The target is a Nudix hydrolase domain-containing protein from Rhodobacterales. The site is a largely acidic patch made of a helix, the strand end and loop that lead into it, and a second loop bearing a histidine. The binder is a nanobody, and residues are numbered sequentially along each chain, not by an antibody scheme. Nothing here is measured: the structures are predicted, and each swap's effect is inferred from a computed assessment of the interface.

Target sequence: MFEDTPIRPTVRVVIRKGPLVLVQVKSREGGPRYLTLPGGRQEPGESMADCARRECLEEIGVIPVLGDVLHVADVFRTREGGLRQLSEVLFAATVPDSYVPRLGSHPDKRQVATDWVDPAACGADFLPRYDLALIDPDAPVYLGALRCETP

Starting nanobody: DVQLVESGGGLVQPGGSLRLSCAASGFLSSFARAGWFRQAPGKEREFIGGIIIKPGYPYYAVSVKGRFTISRDNSKNTLYLQMNSLRPEDTAVYYCAARKDKGSLSDRDKAYWGQGTLVTVSS

A model of the two together, with the target as the first chain:
Amino acid sequence: MFEDTPIRPTVRVVIRKGPLVLVQVKSREGGPRYLTLPGGRQEPGESMADCARRECLEEIGVIPVLGDVLHVADVFRTREGGLRQLSEVLFAATVPDSYVPRLGSHPDKRQVATDWVDPAACGADFLPRYDLALIDPDAPVYLGALRCETP
Amino acid sequence: DVQLVESGGGLVQPGGSLRLSCAASGFLSSFARAGWFRQAPGKEREFIGGIIIKPGYPYYAVSVKGRFTISRDNSKNTLYLQMNSLRPEDTAVYYCAARKDKGSLSDRDKAYWGQGTLVTVSS
Repeated sequence: MFEDTPIRPTVRVVIRKGPLVLVQVKSREGGPRYLTLPGGRQEPGESMADCARRECLEEIGVIPVLGDVLHVADVFRTREGGLRQLSEVLFAATVPDSYVPRLGSHPDKRQVATDWVDPAACGADFLPRYDLALIDPDAPVYLGALRCETP
Repeated sequence: DVQLVESGGGLVQPGGSLRLSCAASGFLSSFARAGWFRQAPGKEREFIGGIIIKPGYPYYAVSVKGRFTISRDNSKNTLYLQMNSLRPEDTAVYYCAARKDKGSLSDRDKAYWGQGTLVTVSS
């Protein structure tokens, strides 16, 4: 059952360094770790690009340089009280070579670290499974409907 | 426990400027985000823009970007809205809002709200 809220427009960024992708490492106490791409909910009236920049500054302490849209997905996230539906847009993005992964000024509540990971090596920890698209050079722009449950 | 009080509204001619203030009864630095909304008669409340309190990063709705500037002064516990190049369609009651976490200011039940200040843009 969906929550009594509208579909949430969200923006994520794919930031690469060689084979590595910059992720938020999340966990709640006593629970398993999982990986997410930096980003978040777009404010009404805000452009997607401004959203991506604001969310990255807030969560990982850097304003990225955005490239093109890489992917779009419907995300159905299971949570206590029902399902949440997101429309997610993934942008290619870069950060300065001098950037050292860190938490931003207001990291996500469950974010315990920011780190470079190889999606081919630890992809099963991605929620949603964006790793499958990130490792596939022929992945389509529209990834379809992705389901996940955050622990 | 937290109160927000807007001031600085009034009548201004098209093309004019006006600066609104929002005084917080507690420490403004205790919030993660703050911002401004407006509501014209008969219309829904519209997000104008916000600011990430630390490090003071403003962000704007497309409708006002380039004309409005949001800032804050933590020592005075005050959020500001500088409005330039005002148009008749900017006529509205302007509300400030603040939120303790990084969630959307548009989640109205998760934010503290002021009572509003009227801005009228008319010749």

In the starting model, the nanobody's CDR2 residues I52, Y57 and Y59 rest against the target helix around R54, while R33 of CDR1 and K102 of CDR3 form salt bridges with that helix's glutamates. CDR3 residues 104 to 107 run along the target's R41 to P44. The framework also takes part, with V62 making a backbone hydrogen bond to target G45 and K65 pairing with target D50. Each trial modifies the best design so far, called the incumbent, and is compared with it.

Trial 1, A32→F/I52→N, scores below the starting design. Beforehand, A32 in CDR1 touches target H106, and I52 lies against target R54 and E58. The variant has no reliable pose. Phenylalanine may crowd the histidine, or asparagine may give up useful nonpolar packing, but the two effects cannot be separated. Neither swap is kept.

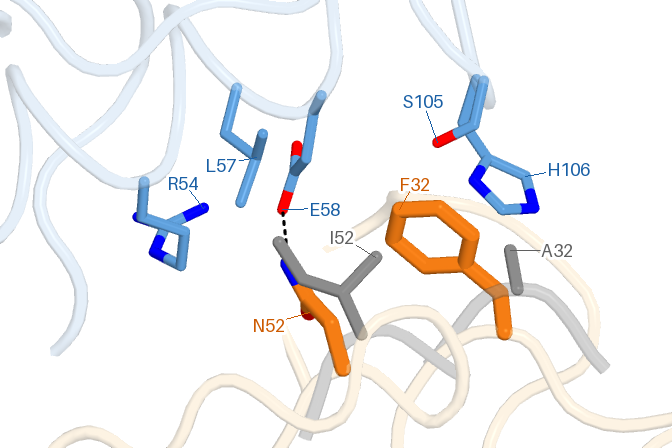
A32→F/I52→N near target R54, E58 and H106, with old side chains in gray, new ones in orange and target residues in blue. These views use one predicted model apiece and draw its polar contacts as dashes; the discussion ignores those that don't recur across predictions.

Trial 2, S104→E, brings a predicted gain. The CDR3 serine touches target R41 and hydrogen-bonds to target E43, whereas glutamate packs against both and forms a salt bridge with R41. Nearby, the binder's S106 adds a backbone hydrogen bond to E43. These contacts apparently outweigh the loss of two salt bridges, from binder R33 to E43 and from binder D107 to R41. E104 joins the incumbent.

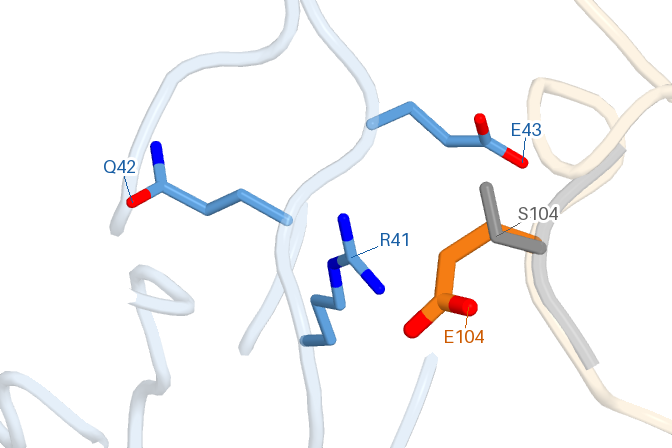
S104→E beside target R41, Q42 and E43.

In trial 3, K102→H, predicted binding is weaker. Lysine reaches from CDR3 to pair with both E55 and E59 on the target helix. Histidine, shorter and mostly neutral, instead hydrogen-bonds to target E58 and H106. This acidic spot seems to prefer a full positive charge, and K102 stays.

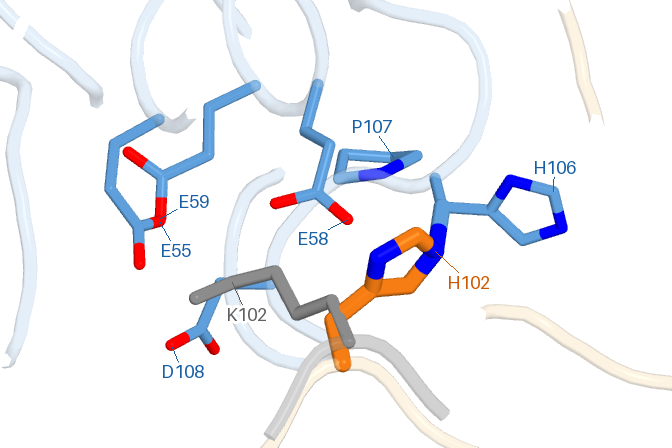
K102→H among target E55, E58, E59 and H106.

Trial 4, S106→D, is predicted to destabilize the complex greatly. The binder's serine hydrogen-bonds to target E43 through both side chain and backbone, and touches target P44. The variant cannot be placed with confidence, but a plausible cause is that aspartate replaces a hydrogen-bond donor with a negative charge next to that glutamate.

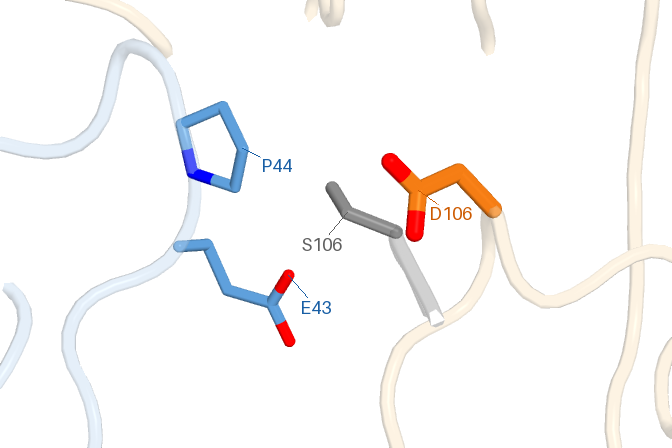
S106→D with target E43 and P44.

Trial 5, L105→W, scores far below the incumbent. This CDR3 leucine engages the target through a backbone hydrogen bond to E43, which tryptophan could in principle keep. The contacts therefore do not explain the result, and there is no trustworthy new pose to inspect.

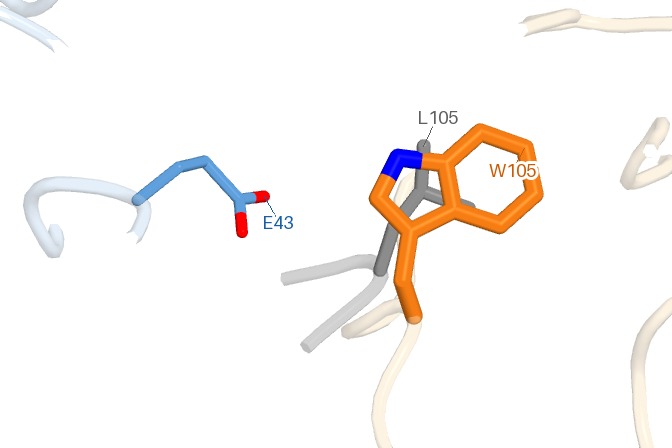
L105→W next to target E43.

Trial 6 makes the swap L105→R, and the predicted loss is large. Arginine might seem a match for an acidic site, yet the binding geometry becomes uncertain. Since an aromatic and a charged replacement both fare poorly, leucine may help shape CDR3 so that its backbone can meet target E43.

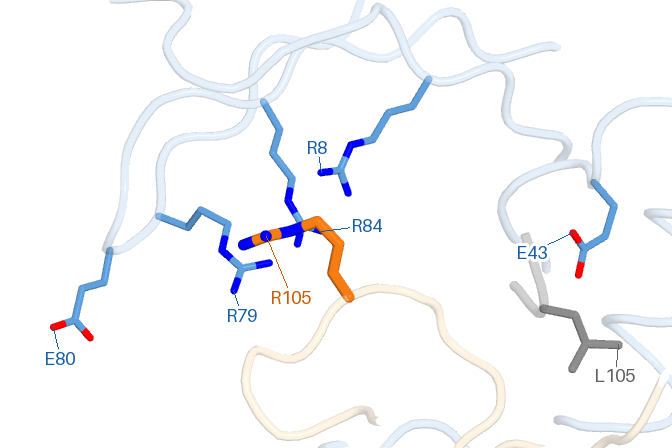
L105→R laid onto the incumbent's pose, with target R8, E43, R79, E80 and R84.

With Y59→F/L105→V in trial 7, predicted binding is much weaker. The binder's Y59, which lies against target R54, loses its hydroxyl, while position 105 becomes shorter and branches closer to the backbone. No dependable pose emerges. The result fits a need for leucine at 105, although the tyrosine swap could also be responsible.

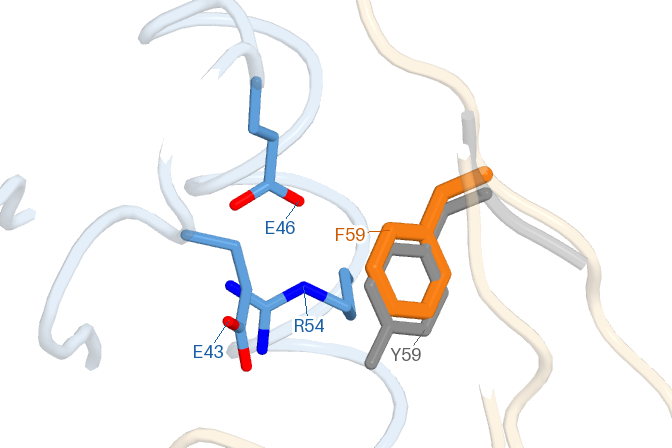
Y59→F with target E43, E46 and R54.

Trial 8, I52→R, is predicted to diminish binding sharply. Isoleucine packs against target R54 and E58. Arginine could conceivably pair with the glutamate, but it would also bring extra length and a like charge close to R54. With the variant's placement unresolved, the tentative reading is that this position suits a compact nonpolar side chain.

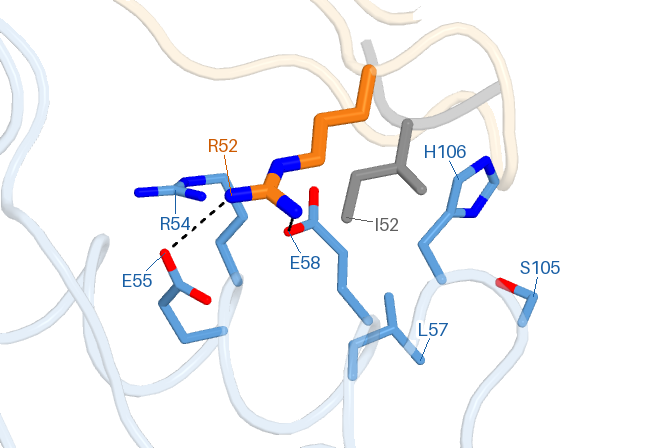
I52→R near target R54, E55, L57 and E58.

Trial 9, Y57→L/E104→Y, gives a large predicted loss. In the incumbent, Y57 spreads across target R54, L57 and I63, and E104 pairs with target R41. The swaps remove a broad aromatic ring at one position and a charge at the other. Either could matter, and the modelled complex is too uncertain to tell which.

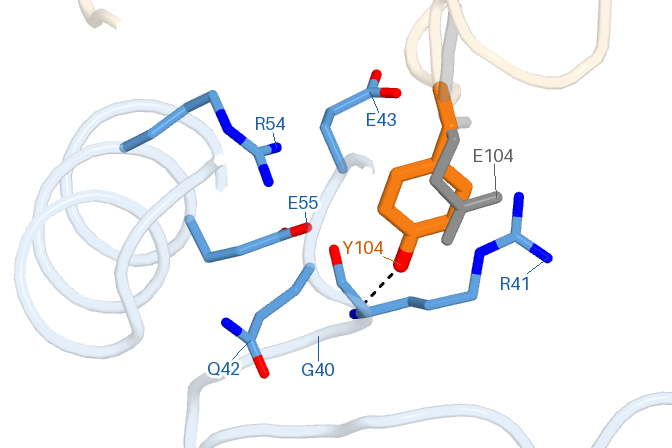
E104→Y with target R41, Q42 and E43 and their surroundings.

In trial 10, A32→L/E104→S scores far below the incumbent. Restoring serine undoes the swap from trial 2, and leucine adds bulk where alanine meets target H106. The reversion probably accounts for some of the drop and crowding may add to it, but no reliable pose confirms this.

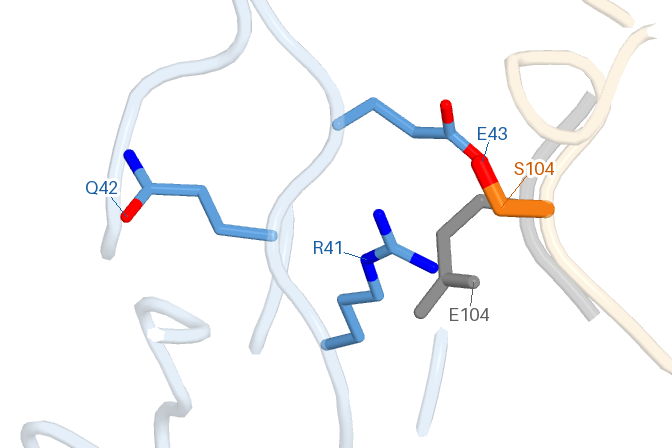
E104→S beside target R41, Q42 and E43.

Trial 11, R33→N, is predicted to destabilize the complex severely. Although it sits close to the like-charged target R54, the binder's arginine forms salt bridges with target E55 and E58. Short, neutral asparagine can make neither, which likely explains why the variant finds no settled position. The incumbent still differs from the start only by S104→E.

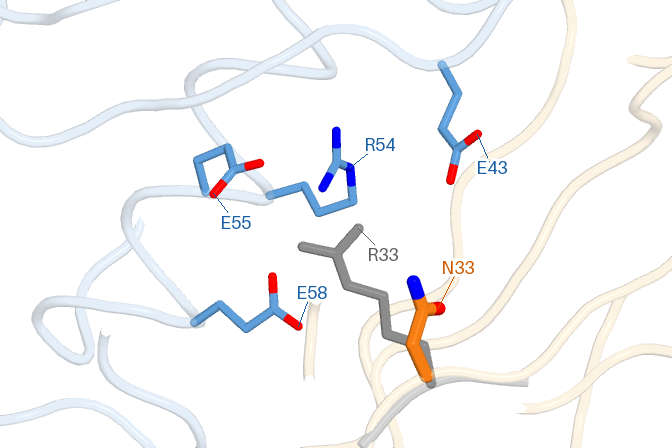
R33→N laid onto the incumbent's pose, with target E43, R54, E55 and E58.

Trial 12, I52→L/P55→A, makes predicted binding much stronger. Leucine keeps the packing against target R54 and E58. Proline rests on target L57, while alanine only grazes L57 and S105, and the binder's K54 loses its backbone hydrogen bond to target S105. These contacts do not account for so large a change. Leucine's branching may fit the helix better, or removing proline may let CDR2 relax, but neither swap is tested alone. Both are carried forward.

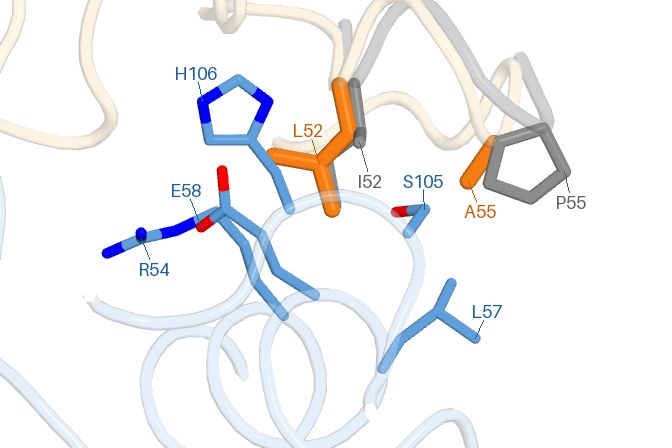
I52→L/P55→A with target R54, L57, E58, S105 and H106.

Trial 13, A32→S, is predicted to boost binding. Where alanine simply touches target H106, serine hydrogen-bonds to it, which suggests that a hydroxyl with little added bulk suits this spot. The swap is kept, even though the binder's R33 loses its salt bridge to target E55 and its K65 comes close to the like-charged target R53.

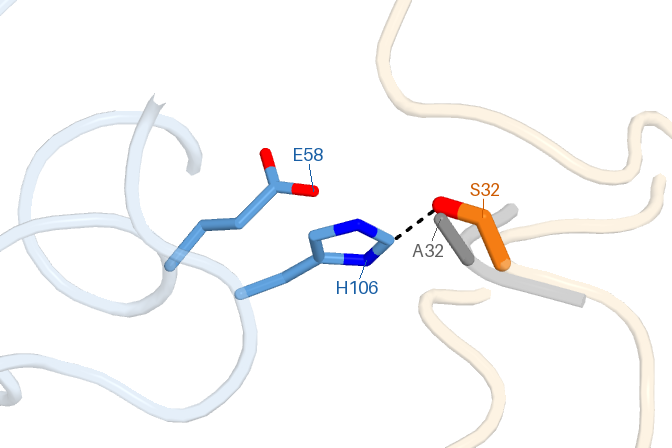
A32→S near target E58 and H106.

Trial 14, E104→R, scores above the incumbent. Reversing the charge gives up this residue's salt bridge with target R41 and puts two arginines close together. However, R104 still packs against R41 and E43 and adds a hydrogen bond to the backbone of target Q42, while the binder's D107 regains its bridge to R41. Elsewhere, binder S32 loses its hydrogen bond to target H106, and binder K102 loses contact with target D108. Because both charges improve on serine, reach and packing seem to count for more than sign at position 104. R104 is adopted.

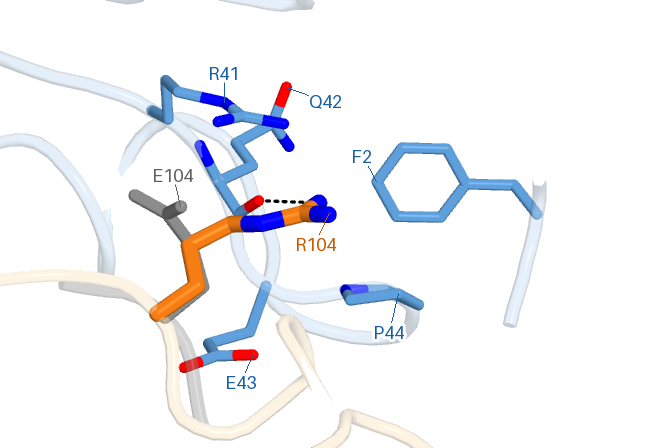
E104→R with target F2, R41, Q42, E43 and P44.

Trial 15, I53→Y, leaves predicted binding essentially unchanged. This CDR2 isoleucine has no consistent contact with the target, and tyrosine only brushes target H106, which the binder's K54 now also touches. The position appears peripheral, and I53 is retained.

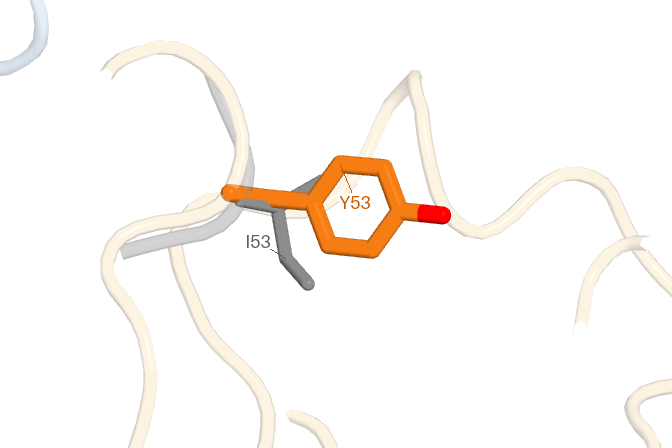
I53→Y, with no target residue near enough to be drawn.

The best design of the series carries A32→S/I52→L/P55→A/S104→R. It scores far above the start, and its interface is modelled with confidence.

Final nanobody: DVQLVESGGGLVQPGGSLRLSCAASGFLSSFSRAGWFRQAPGKEREFIGGILIKAGYPYYAVSVKGRFTISRDNSKNTLYLQMNSLRPEDTAVYYCAARKDKGRLSDRDKAYWGQGTLVTVSS

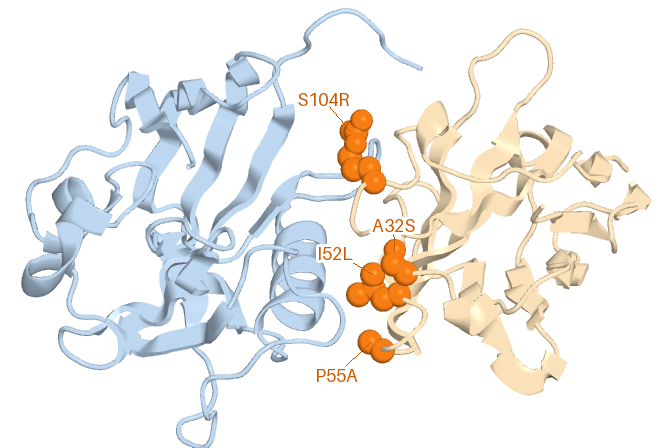
The whole final complex, with the target in pale blue, the binder in pale orange and side chains that differ from the start as orange spheres.

Against this target, the predictions favor long, positively charged side chains facing the helix's acids: binder R33 pairs with E58, and binder K102 with E55 and E59. Around target R54 they favor nonpolar and aromatic packing from the binder's L52, Y57 and Y59, with leucine at 52 accompanied by alanine at 55. A small residue at binder position 32, preferably serine, suits target H106.

Along the target's R41 to P44, the favored CDR3 has a long, flexible side chain at 104, with arginine the best of those tried. It keeps L105 and S106 hydrogen-bonded to target E43, and D107 paired with target R41. Framework contacts from F47, A61, V62 and K65 are present at both start and finish, though no trial tests them.

The predictions argue against removing the binder's charge at 33 or 102, placing an acid at 106, putting arginine at 52 or replacing L105. Bulk at 32 and changes to Y57 or Y59 also look risky, but that evidence comes only from paired swaps.